Editing a minibinder against a Rhizobiaceae polyketide cyclase

Target, a polyketide cyclase from Rhizobiaceae or possibly one domain of it: MTAKYQLQIVREFDVAAEKLFKVWTTPERYGEWFCPLPWKVTEARMDLRAGGSSMIVMEGPNGERFENPGIYLEVIPNKKLVFTDAYTSAWVPSEKPFMTGIIEFEDLGNGRSRYTATALHWSEEDMETHKQMGFEEGWGVVAGQMADIAKTF

Starting binder, 69 residues: MNEKEYEELKEEAAELARERFGDENSFILDAILKYIESASPEELKLLIRVLRRGLPGPFVYFLVQLRER

The site on the target combined strand residues (M58, E64, F66), loop residues (W39, P61, P97, F98) and a helical stretch (D126, T129, Q132, M133). At the start, the binder's second helix lay against target W39, P61, E64 and F66. Its third helix and the following loop met the helical stretch, P97 and F98, while its fourth helix reached W39, M58 and F66. All structures and changes in binding reported here were predicted by computation, and none was measured. Each candidate was made from the working design, the best binder up to that point, and compared with it.

Candidate 1. R49K with L55E was predicted to be damaging. Binder R49, in the third helix, had hydrogen bonded to target T129 and Q132, and loop residue L55 had rested against target F98 and M133. The candidate could not be placed reliably, so its new contacts were unknown. Lysine offers fewer hydrogen bonds than arginine and glutamate suits a greasy patch poorly, so either edit could have been responsible.

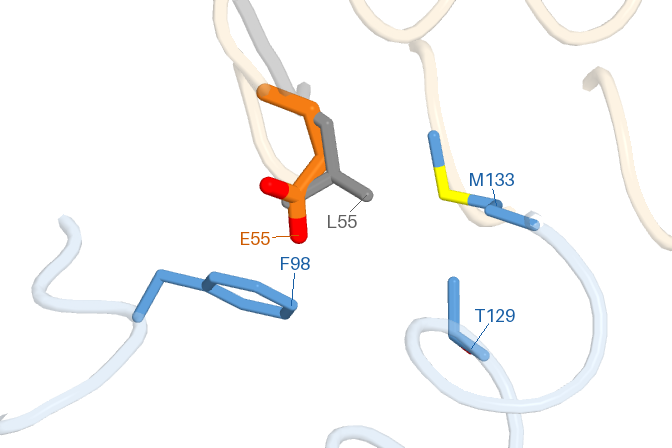
Binder L55E near target F98, T129 and M133, with the old side chain gray, the new one orange and target residues blue. Here and below, any dashes link polar atoms that lie close in one sampled model; a bond that most other predictions lack is treated as absent in the text.

Candidate 2. I28K was predicted to be damaging on its own. In the binder's second helix, I28 had lain against the rings of target W39 and F66, and with lysine there no dependable complex emerged. A charged group was probably a poor replacement for a compact hydrocarbon beside these rings.

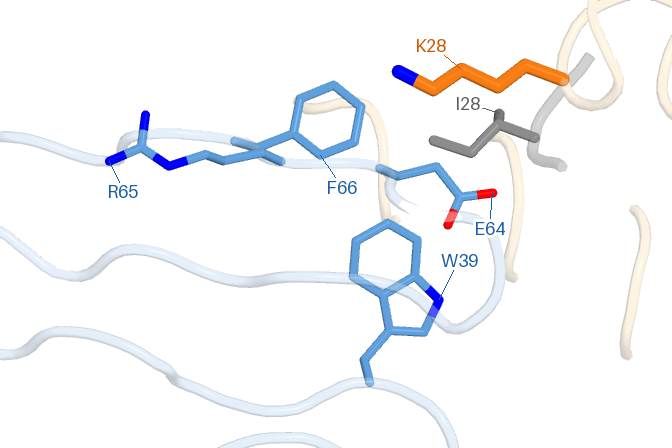
Binder I28K with target W39, E64, R65 and F66.

Candidate 3. Together, E24Q and F27L were predicted to be tolerated, and the working design stayed as it was. Binder E24, in the first helix, had only grazed target E64, and glutamine made no lasting contact. Binder F27, in the second helix, had touched target P61 and E64, with a backbone hydrogen bond to the latter. Leucine met target N62 instead, an exchange that apparently cost little here.

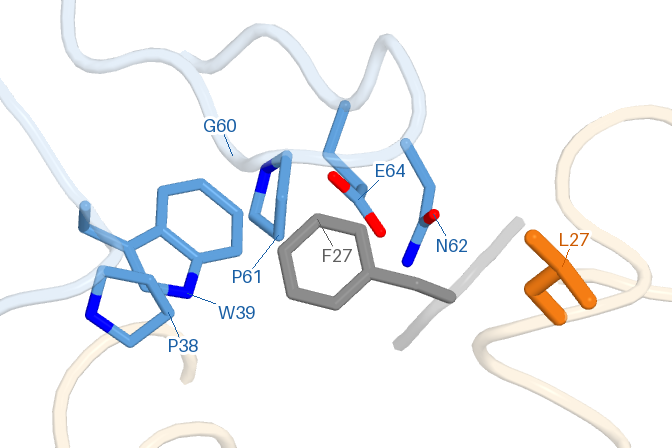
Binder F27L with target P38, W39, G60, P61, N62 and E64.

Candidate 4. F27L paired with R49S was predicted to be damaging. No trustworthy binding arrangement was found, leaving the contacts of both new residues unresolved. Since F27L had been tolerated in candidate 3, suspicion fell on serine, which is probably too short to replace arginine's hydrogen bonds to target T129 and Q132. That edit was not tested alone, however.

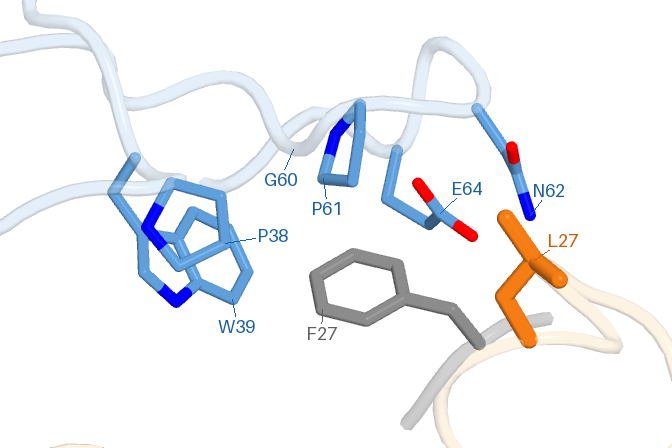
Binder F27L, laid onto the earlier design's pose, with target P38, W39, G60, P61, N62 and E64.

Candidate 5. The prediction for L46Y with F59W was damaging. Binder L46, in the third helix, had leaned on target Q132, while F59, in the fourth, had brushed target F98 and M133. Both side chains grew and may have crowded the interface, but the complex was too uncertain to show a clash.

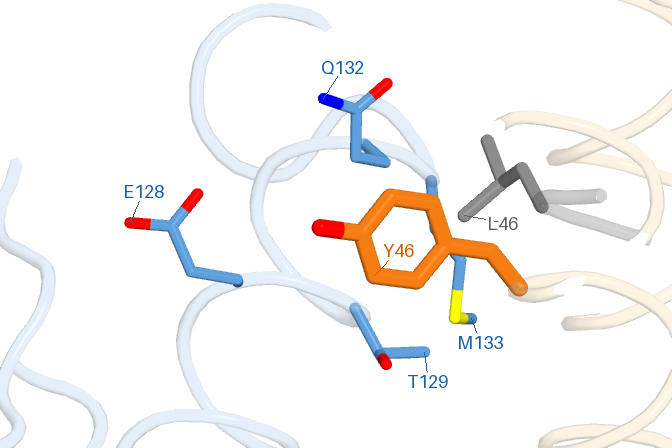
Binder L46Y with target E128, T129, Q132 and M133.

Candidate 6. E24K and S26G were predicted to be tolerated, without displacing the working design. Binder E24 and S26, near the turn into the second helix, had each only skimmed target E64, and neither replacement kept a regular contact. Binder L46 picked up target T129. The charge reversal yielded no salt bridge, which suggested that position 24 was peripheral.

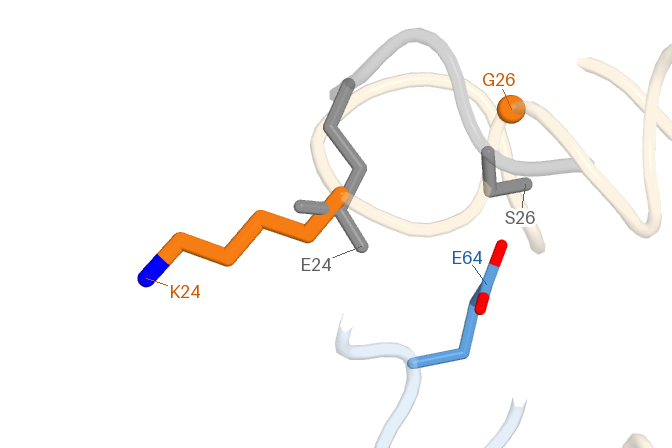
Binder S26G and E24K with target E64.

Candidate 7. P58E alone was predicted to be tolerated and was not kept. Binder P58, in the fourth helix, had sat against target W39, M58 and F66. Glutamate instead lay against target F98 and hydrogen bonded to target H130, so the new partners may have compensated for the old.

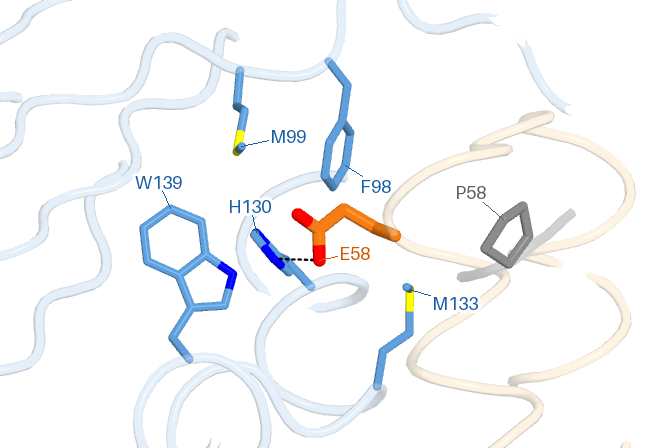
Binder P58E, with the old binder laid onto the new pose, near target F98, M99, H130, M133 and W139.

Candidate 8. F27Y with P58K was predicted to be tolerated, leaving the working design unchanged. The binder settled in a different position, with Y27 against target N62 rather than P61 and E64. Binder K58 gave up proline's hydrophobic partners and merely grazed target N68, while binder L46 gained target T129. These contacts did not readily explain why the losses cost so little.

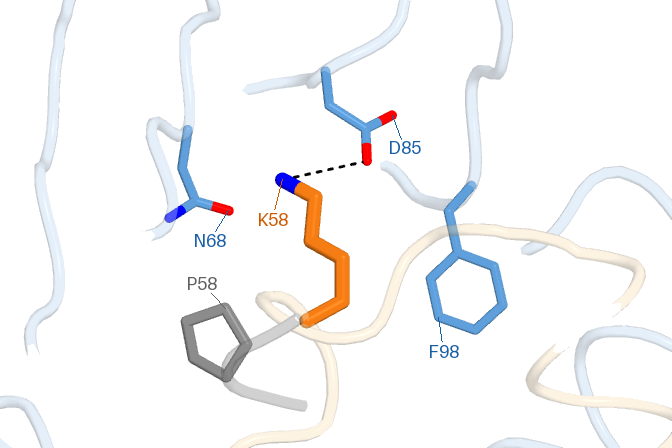
Binder P58K, with the old binder laid onto the new pose, near target N68, D85 and F98.

Candidate 9. L63M was predicted to be advantageous and became part of the working design. In the binder's fourth helix, leucine had hardly reached target M133, whereas methionine made full contact. Its longer, flexible, nonpolar side chain probably closed a gap, outweighing the loss of packing between binder R53 and target D126.

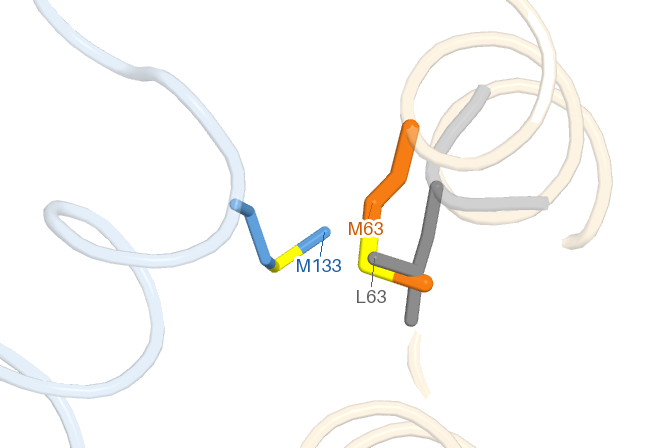
Binder L63M with target M133.

Candidate 10. The pair S26P and L55I was predicted to be advantageous, and both edits were carried forward. Binder S26 had by now been brushing target N62, and proline lightly touched both N62 and E64. Binder I55 kept leucine's partners, target F98 and M133, and binder F27 gained target N62. Proline may have steadied the start of the second helix, or isoleucine may have fitted the hydrophobic patch better, but the two effects could not be separated.

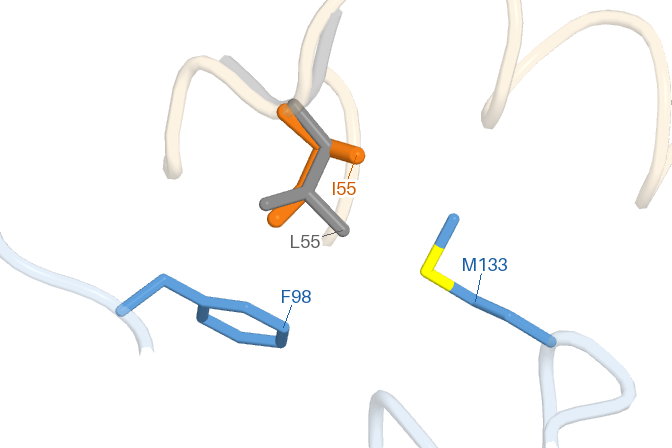
Binder L55I with target F98 and M133.

Candidate 11. Y61V was predicted to be tolerated and was set aside. In the binder's fourth helix, tyrosine had covered target P38 and W39, while valine touched W39 and F66. Elsewhere, binder L46 gained target M133 and binder P56 and F59 gained target F98, as several other contacts lapsed. A smaller hydrophobic residue seemed sufficient beside W39 in this setting.

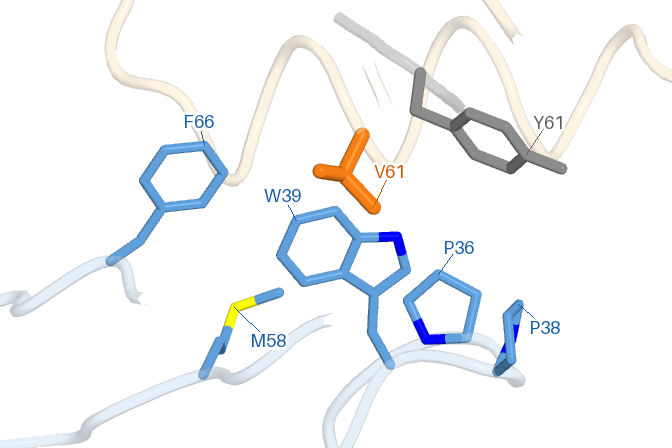
Binder Y61V with target P36, P38, W39, M58 and F66.

Candidate 12. Combining N25R with P58M was predicted to be tolerated, so neither was adopted. In the binder's first loop, arginine kept asparagine's contact with target E64 and added target F66. Methionine at binder position 58 kept target M58 but traded W39 and F66 for N68. Gains and losses elsewhere, including binder I28 leaving target W39, appeared to balance.

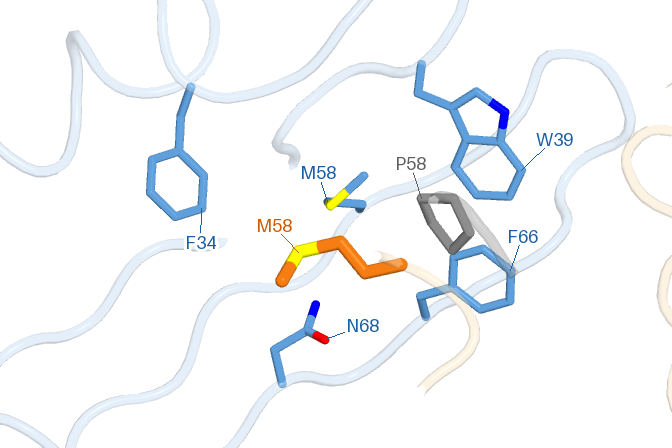
Binder P58M with target F34, W39, M58, F66 and N68.

Candidate 13. F27Y with L66S was predicted to be damaging. Binder Y27 retained target P38, P61, N62 and the backbone hydrogen bond to E64, but lost phenylalanine's packing with W39 and E64. In the binder's fourth helix, L66 had rested on target E137, and serine made no persistent contact. F27Y had been tolerated in candidate 8, which pointed tentatively to the small, polar serine.

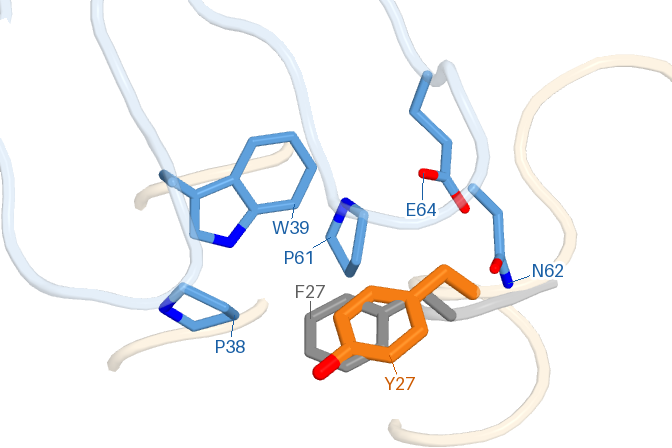
Binder F27Y with target P38, W39, P61, N62 and E64.

Candidate 14. As a single edit, L66M was predicted to be damaging. Methionine kept leucine's contact with target E137 and added target G134, so the contacts did not explain the result. Leucine's branched, less flexible shape may suit this spot better than either methionine or serine.

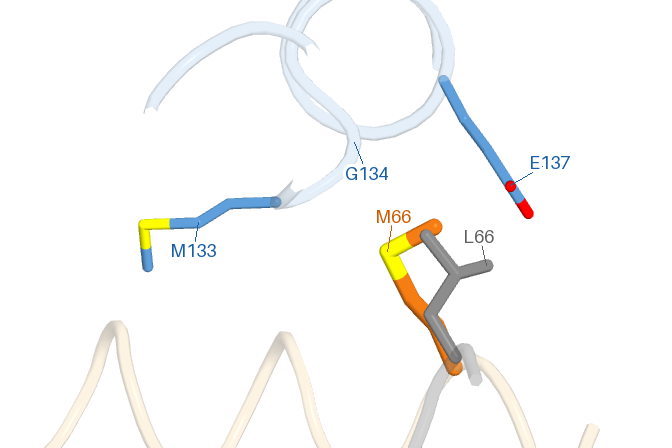
Binder L66M with target M133, G134 and E137.

Candidate 15. I28L with P58I was predicted to be damaging. Binder L28 lost isoleucine's contact with target F66 and only skimmed W39. Binder I58 kept target M58 and F66 and exchanged W39 for N68. Binder F21 and N25 also lost target F66 and E64, respectively. Despite gains near target F98 and M133, the loosening around the second helix may have decided the outcome.

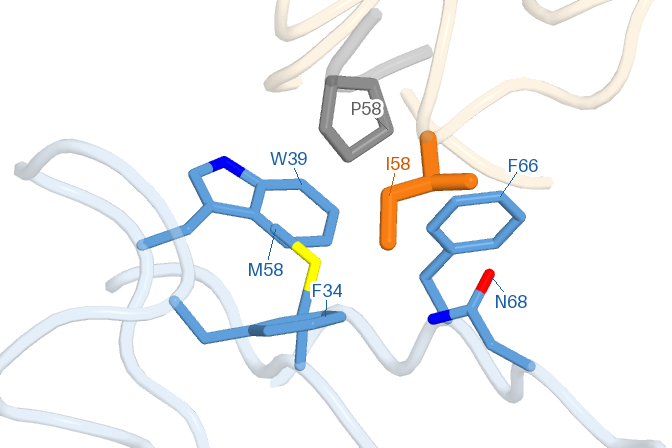
Binder P58I with target F34, W39, M58, F66 and N68.

Candidate 16. F27L and P58E together were predicted to be severely damaging. The binder moved, L27 kept only target N62 out of phenylalanine's broad footprint, and E58 found no stable partner. Binder I28 also left target W39 for E64. Each edit had been tolerated in a candidate made from the starting design, so the damage probably came from weakening two neighbouring contact points at once, or from the changed background.

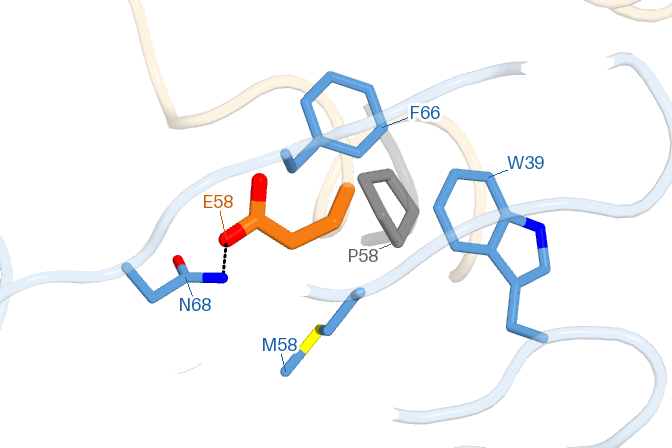
Binder P58E with target W39, M58, F66 and N68.

Candidate 17. P58I with F59H was predicted to be strongly advantageous, and both entered the working design. The binder took up a new position, with I58 against target M58 and N68 instead of proline's W39, M58 and F66. Binder F59 had been touching target M58, whereas histidine reached target F98 and M99. Binder N25, P26 and F27 gained target F66, E64 and G60, respectively, while N25 and F27 shed some older contacts. The smaller, more polar ring may have let the helix settle differently. Because P58I had also appeared in a damaging pair and F59H was never tried alone, the gain belonged to the combination.

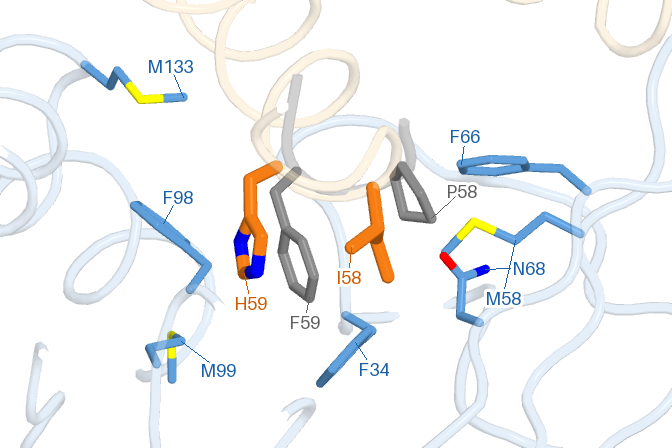
Binder P58I and F59H, with the old binder laid onto the new pose, near target F34, M58, F66, N68, F98, M99 and M133.

Candidate 18. M1V was predicted to be severely damaging. Neither residue at the binder's N-terminus made regular contact with the target. Binder N25 lost target F66 and binder E68 and R69 lost target L37, while binder I58 gained F66. The contacts did not explain how so remote an edit had so large an effect.

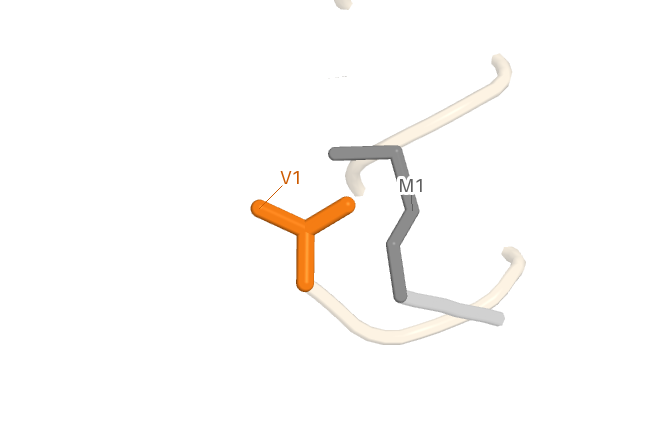
Binder M1V, with no target residue close enough to be drawn.

Candidate 19. The prediction for I28L with Y61V was damaging. Binder L28 added target W39 to its contact with F66, and binder V61 added target M58 and F66 to W39. Despite these and other gains, binder F62 lost target W139, L66 lost target P36 and F27 lost target G60. The cost may therefore have come from unseating the fourth helix, although neither edit could be blamed alone.

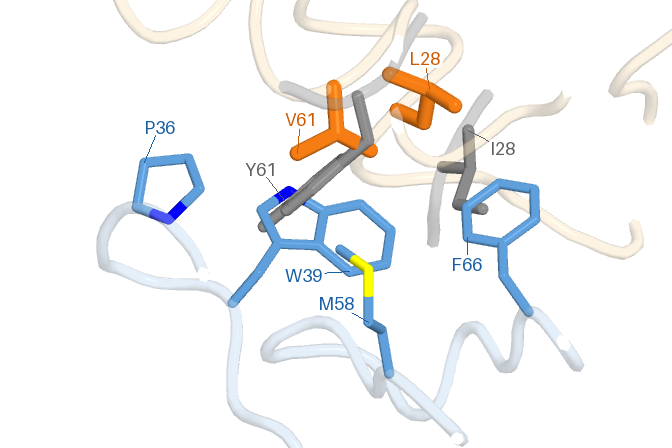
Binder Y61V and I28L with target P36, W39, M58 and F66.

Candidate 17 was the best design overall, carrying S26P, L55I, P58I, F59H and L63M. Its modelled interface was confident, and it was predicted to bind far better than the start.

Final binder: MNEKEYEELKEEAAELARERFGDENPFILDAILKYIESASPEELKLLIRVLRRGIPGIHVYFMVQLRER

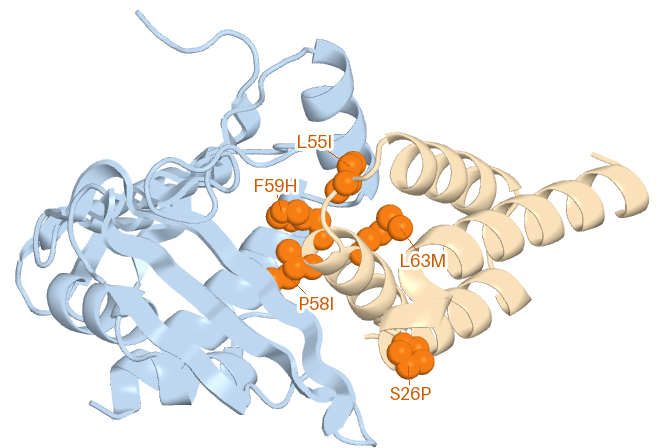
The whole final complex, with the target pale blue, the binder pale orange and side chains that differ from the start as orange spheres.

For this target, the predictions favored a largely hydrophobic binder face with a polar edge. Target F98 and M133 were best served by nonpolar residues, with binder I55 touching both, P56 on F98, and L46, V50 and M63 on M133. Beside them, binder R49 hydrogen bonded to target T129 and Q132, and R53 bonded to the backbone of target P97 and formed a salt bridge with target D126. Across the site, the favored arrangement put binder F27 over target E59 to P61 and F66, and I28 against F66, with P26 starting that helix.

In the binder's fourth helix, the predictions favored I58 and H59 as a pair, spanning target M58, N68, F98 and M99. The final design also kept binder Y61 on target W39, aromatic F62 among target C35, P36, G138, W139 and V142, and leucine at 66 beside target P36 and E137. The predictions argued against lysine at binder position 28, methionine at 66 and, for unclear reasons, valine at 1. With less certainty, since these came in pairs, they disfavored replacing R49 or I28, a charge at 55, serine at 66, larger side chains at 46 and 59, and combining F27L with P58E.